Scientist: The target is an acyl carrier protein from Actinomycetes.

Target sequence: MSPSPVVRTDAAGIADWLHGRIAAFADLAPDSFTDEARFTDLGFTSVYALVLCGEIEDTFGIEVEPNMIWDYPTVRELAAALAELP

Starting nanobody, numbered sequentially: QVQLQESGGGLVQAGGSLRLSCAASGSVTSNNAMGWYRQAPGKQREFVAISFGDETEYAGSVKGRFTISRDNAKNTVYLQMNSLEPEDTAVYYCNVLRRSRFYWGQGTQVTVSA

In silico complex, binder last:
């Protein structure tokens, strides 16, 4: 299988990707939470925040510090912040 | 300077067990998170488990069946896979997270037959 499919790099595309990764990780139906749900309410741990940082860099080439996950603690907020990075 | 070597894959019947190992190079230390991902045919690579310090995390689909452990003296991480199901069939990749970047091994095939 080739590298991951091309993912849109605007805020909406990043949000869709984040939503899917979180749903798969937590074994949640994709429609069971919205992009406004806080990560702590979804059961995020500090270790999963590290995992998500690695997945973000692996997919988008964006260097992300783990504290950014907590500074922007919803899919919508994090996606918007990531879309504005150079 | 990051080198990872997986071993332990193979063919097993449903309900069986396998133990995967991954040895890391000396440039990887106990302060780097190490983990496992897997990729089934036609699917994206998915998270399985990670070990960082005294903390571990598992994907929901494997929780209770898989156990990650780490031997810091050998710089090696293990994945004990119990109660295997055909849906666990995939190439399993060891990784290390260093400076917010994943580094990957070459993978080991696990095949679970009905």
């Amino acid at each position: 299988m080739s590298p991951s499919p091309v993912v849109r790099t605007d805020a909406a595309g990043i949000a869709d990707w984040l939503h899917g990764r979180i749903a798969a990780f937590a074994d949640l139906a994709p429609d069971s939470f919205t992009d406004e749900a806080r990560f702590t309410d979804l059961g995020f741990t500090s270790v999963y925040a590290l995992v998500l940082c690695g997945e973000i860099e692996d997919t988008f080439g964006i260097e992300v510090e783990p504290n950014m996950i907590w500074d922007y603690p919803t899919v919508r907020e994090l996606a918007a912040a990531l879309a504005e990075l150079p | 300077q990051v080198q990872l070597q997986e071993s332990g894959g193979g063919l097993v019947q449903a309900g069986g067990s396998l133990r995967l190992s991954c040895a890391a190079s000396g440039s990887v230390t106990s302060n780097n998170a190490m983990g496992w991902y897997r990729q089934a045919p036609g699917k994206q690579r998915e998270f399985v488990a990670i070990s960082f310090g005294d903390e571990t995390e598992y994907a929901g689909s494997v929780k209770g069946r898989f156990t990650i452990s780490r031997d810091n003296a050998k710089n090696t991480v293990y994945l004990q896979m119990n109660s295997l199901e055909p849906e666990d069939t995939a190439v399993y990749y060891c990784n290390v997270l260093r400076r917010s970047r994943f580094y990957w091994g070459q993978g080991t095939q696990v095949t679970v037959s009905a």

Colleague: All structures and changes in binding here are predicted, not measured.

Scientist: Is p.Ile50Val/p.Ser100Thr predicted to improve on the starting design?

Colleague: Yes, it is an improvement. In CDR2, the smaller Val50 keeps isoleucine's contact with target Val51 but loses target Val47. In CDR3, Thr100 hydrogen-bonds to target Glu57, which serine only grazed, and binder Trp104 now meets target Asp58. The new bond may help, but neither mutation is isolated. Both carry forward into the running best.

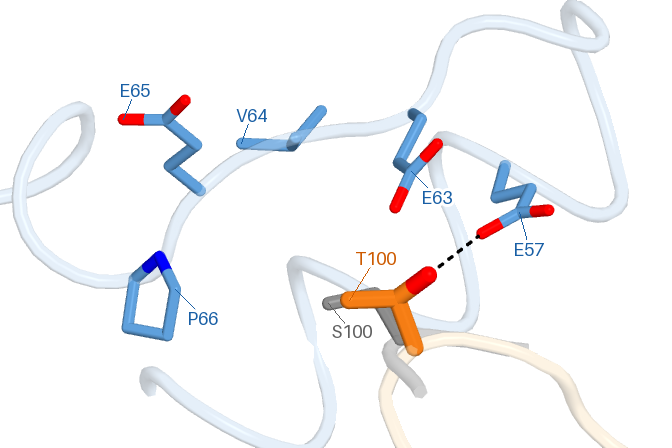
The p.Ser100Thr site near target Glu57, Val64 and Pro66, with the old side chain gray, the new one orange and target residues blue. Dashes in these pictures mark polar contacts in a single prediction; a bond that most other predictions lack is treated as absent in the text.

Scientist: What is the expected outcome of p.Asn32Asp?

Colleague: Binding likely improves, so it is kept. Neither residue at this CDR1 position touches the target steadily. Elsewhere, binder Thr100 gains target Cys53 and binder Phe102 gains target Asp58, while some packing on target Val47 and Val51 disappears. These shifts offer no clear explanation.

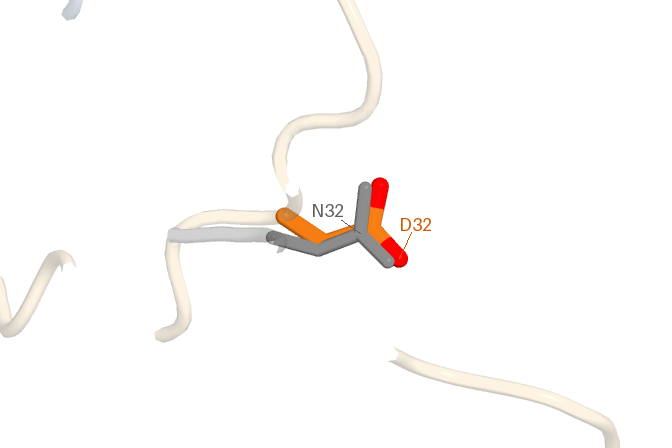
The p.Asn32Asp site, with no target residue close enough to draw.

Scientist: Is p.Thr100Tyr bad news for binding?

Colleague: Yes, the prediction is worse. Tyrosine rests against target Leu50 and Pro66, giving up threonine's contact with Cys53 and its hydrogen bond to target Glu57. A small hydroxyl-bearing side chain seems to suit this spot better than a large ring.

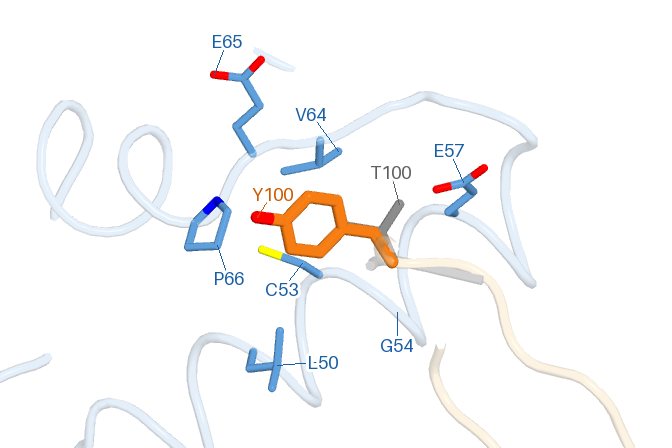
The p.Thr100Tyr site among target Leu50, Cys53, Glu57 and Pro66.

Scientist: Does p.Leu97Asn/p.Arg101Tyr impair binding?

Colleague: Yes, severely, as modelled. In CDR3, Asn97 replaces leucine's nonpolar contact with target Leu50 by a hydrogen bond to its backbone. Arg101 brushed target Glu57, whereas Tyr101 has no steady partner, and binder Thr100 loses both its contacts. Lost hydrophobic packing or lost positive charge near an acidic surface could each contribute.

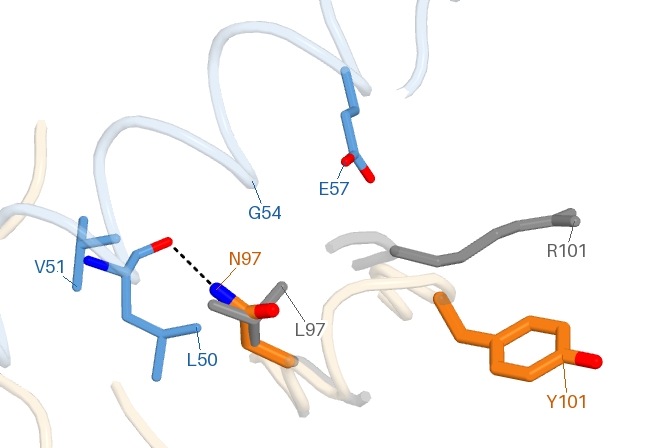
The p.Leu97Asn/p.Arg101Tyr sites beside target Leu50, Val51, Gly54 and Glu57.

Scientist: Is p.Phe102Glu predicted to beat the running best?

Colleague: No, it is a large step backward. This CDR3 phenylalanine lies against target Gly54, Glu55 and Asp58, and with glutamate the complex cannot be placed reliably. A carboxylate probably repels those two acidic residues.

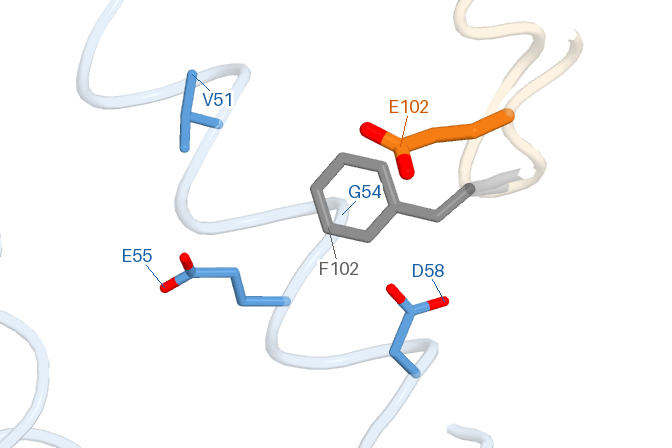
The p.Phe102Glu site facing target Gly54, Glu55 and Asp58.

Scientist: Give me the expected result of p.Leu97Ser/p.Phe102Leu.

Colleague: Binding is likely much impaired. No dependable pose emerges, so the new contacts are unknown. Shrinking both the binder leucine on target Leu50 and the ring over target Gly54 may remove too much packing, though their shares cannot be separated.

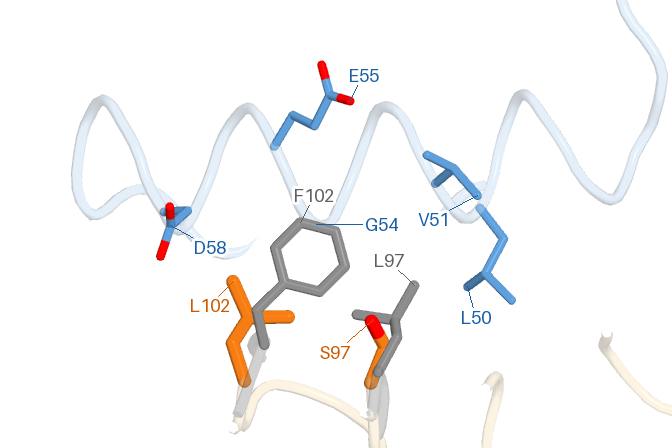
The p.Leu97Ser/p.Phe102Leu variant laid onto the earlier pose, near target Leu50, Gly54, Glu55 and Asp58.

Scientist: Does p.Tyr58Phe spell trouble?

Colleague: No, it is predicted to be neither good nor bad. Either ring at this CDR2 position only skims target Phe25, so the hydroxyl appears to matter little. The running best keeps tyrosine.

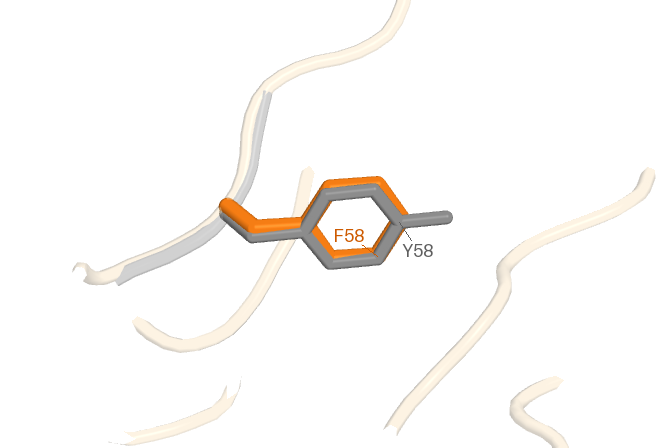
The p.Tyr58Phe site, with no target residue near enough to show.

Scientist: Does p.Glu57His weaken binding?

Colleague: Yes, the computed loss is large. The binder's Glu57, in CDR2, packs against target Phe25 and hydrogen-bonds to Thr45 in a target loop. Histidine keeps the packing but bonds to the Phe25 backbone instead, and binder Gly60 loses its own backbone bond there. New packing elsewhere apparently cannot offset this rearrangement.

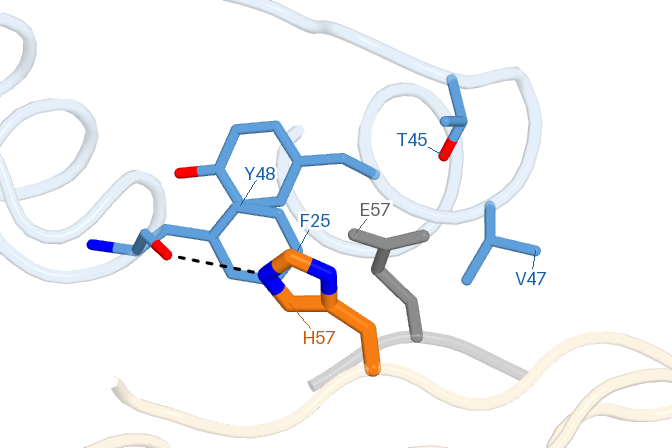
The p.Glu57His site beside target Phe25, Thr45, Val47 and Tyr48.

Scientist: Is p.Phe102Pro a predicted improvement?

Colleague: Yes, and it joins the running best. Proline leaves target Gly54 and Glu55, keeps Asp58 and adds target Glu57. The binder's framework Arg45 also gains a salt bridge to Asp58. The compact, rigid ring may shape CDR3 in a way that lets those charges meet.

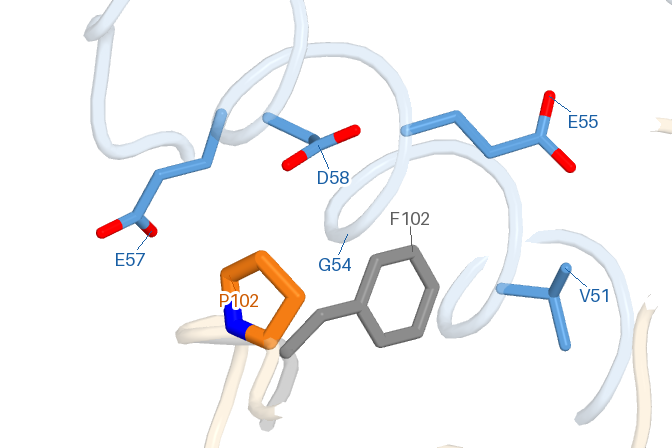
The p.Phe102Pro site along target Gly54, Glu55, Glu57 and Asp58.

Scientist: What should we expect from p.Thr100Ser/p.Pro102His?

Colleague: Likely much poorer binding. Ser100 still bonds to target Glu57 but loses Cys53. His102 leaves target Glu57, touches Gly54 and Asp58, and bonds to the backbone of target Gly54 and Glu55. Meanwhile, binder Trp104 loses its hydrogen bond and packing with Asp58. The new bonds seem a poor trade, though either mutation could be responsible.

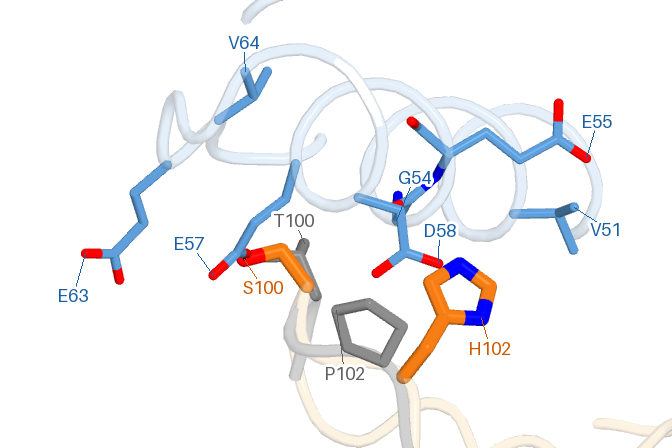
The p.Thr100Ser/p.Pro102His sites near target Gly54, Glu55, Glu57 and Asp58.

Scientist: Is p.Arg98Ile bad news?

Colleague: Yes, very bad in the prediction. Neither side chain at this CDR3 position touches the target steadily, so contacts do not explain it. Arginine might support the loop's shape or offer favorable charge near an acidic target.

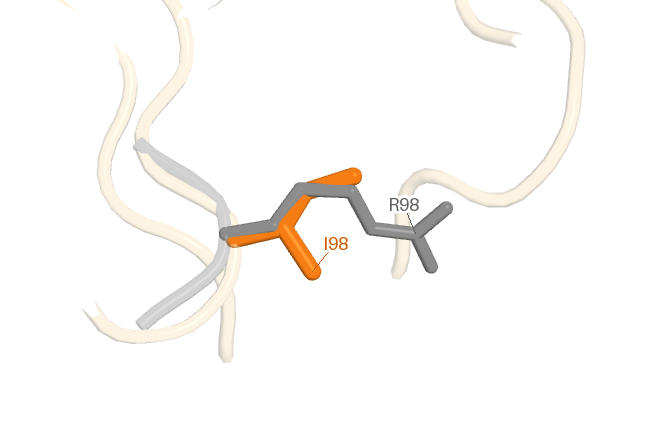
The p.Arg98Ile site, with no target residue within drawing range.

Scientist: Does p.Val50Leu/p.Phe52Tyr hurt binding?

Colleague: No, modelled binding is left about intact. Binder Leu50 touches target Val47 and Val51, as valine by now does, and Tyr52 in CDR2 sits on target Leu50 like phenylalanine. Binder Glu57 adds a contact with target Tyr48. These conservative swaps seem to preserve the hydrophobic fit, but neither is adopted.

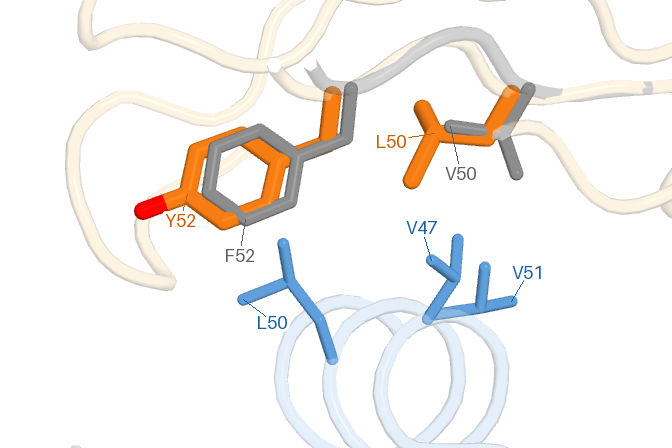
The p.Val50Leu/p.Phe52Tyr sites against target Val47, Leu50 and Val51.

Scientist: Is p.Ala59Ser/p.Leu97Gly predicted to do better than the running best?

Colleague: No, far worse, and its placement is uncertain. Ala59 in CDR2 only grazed target Phe25, while glycine removes the side chain that met target Leu50 and may loosen CDR3. That makes Gly97 the likelier cause, although it is not isolated.

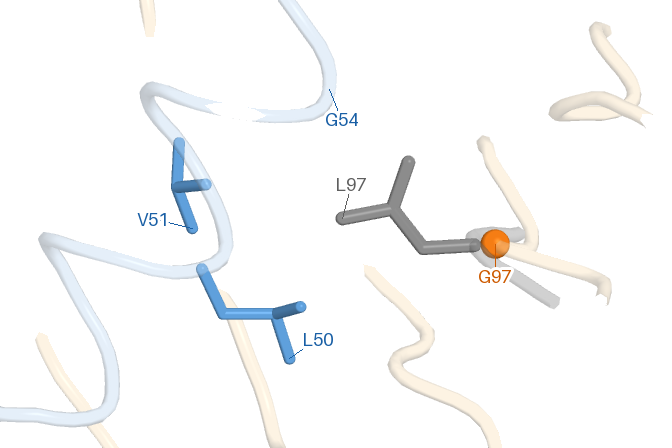
The p.Leu97Gly mutation laid onto the earlier pose, near target Leu50, Val51 and Gly54.

Scientist: What is the outlook for p.Phe52His/p.Pro102Ile?

Colleague: Binding is likely impaired. His52 retains phenylalanine's contact with target Leu50, but Ile102 touches target Gly54 in place of proline's partners, target Glu57 and Asp58. The contacts change at binder position 102, which suggests the cost lies there.

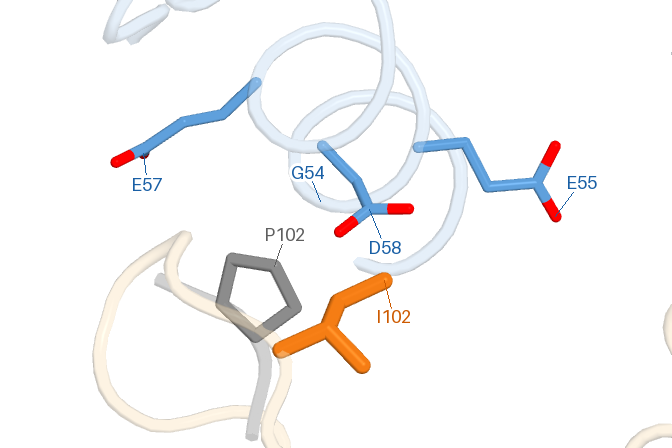
The p.Pro102Ile site beside target Gly54, Glu55, Glu57 and Asp58.

Scientist: Is p.Phe52His alone bad news?

Colleague: No, it is predicted to be about neutral, and phenylalanine stays. Histidine's more polar ring still rests on target Leu50. This points to p.Pro102Ile as the source of the previous loss.

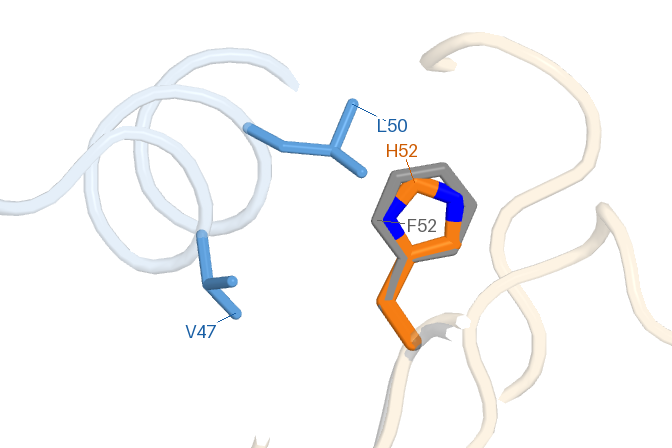
The p.Phe52His site near target Val47 and Leu50.

Scientist: Does p.Glu57Tyr impair binding?

Colleague: Yes, markedly, according to the prediction. Tyrosine keeps glutamate's contact with target Phe25 and adds Tyr48, but binder Thr100 loses its bond to the target's Glu57. As with histidine, a ring here may shift the fit at another contact's expense.

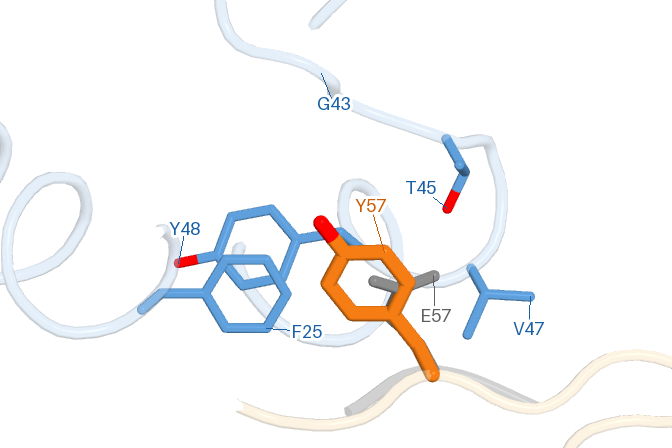
The p.Glu57Tyr site among target Phe25, Thr45, Val47 and Tyr48.

Scientist: Is p.Phe52Trp/p.Leu97Val a predicted gain?

Colleague: No, it is a major setback, with no trustworthy pose. Both original side chains press on target Leu50. Tryptophan may crowd it, or the shorter valine may fail to reach it.

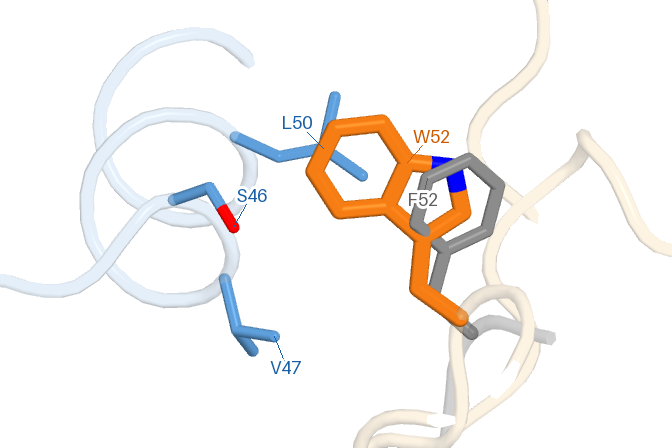
The p.Phe52Trp site near target Ser46, Val47 and Leu50.

Scientist: Which design comes out best overall?

Colleague: The one carrying p.Asn32Asp/p.Ile50Val/p.Ser100Thr/p.Phe102Pro. It is predicted to bind far better than the start, with a confidently modelled interface.

Its sequence: QVQLQESGGGLVQAGGSLRLSCAASGSVTSNDAMGWYRQAPGKQREFVAVSFGDETEYAGSVKGRFTISRDNAKNTVYLQMNSLEPEDTAVYYCNVLRRTRPYWGQGTQVTVSA

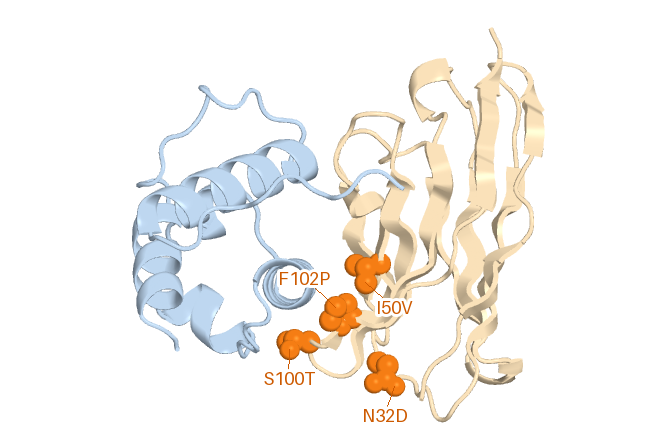
The final complex, with the target pale blue, the binder pale orange and side chains that differ from the start as orange spheres.

Scientist: So what does this target want from a binder?

Colleague: The predictions favor nonpolar cover for its helical Phe25, Val47, Leu50 and Val51, supplied by binder Phe47, Val50, Phe52 and Leu97. Binder position 50 accepts a medium aliphatic side chain, and position 52 a single aromatic ring. Every variant replacing Leu97 fares much worse, though each includes a second mutation. Beside target Phe25, the predictions favor binder Glu57 and the backbone bond from binder Gly60.

Along the target's acidic stretch, they favor binder Tyr37 bonding to Glu55, a small Thr100 bonding to Glu57, and compact Pro102 with Arg45 and Trp104 around Asp58. Binder Asp32 and Arg98 are preferred despite making no steady contact. They disfavor an acid or isoleucine at binder position 102, rings at 57 and a bulky tyrosine at 100.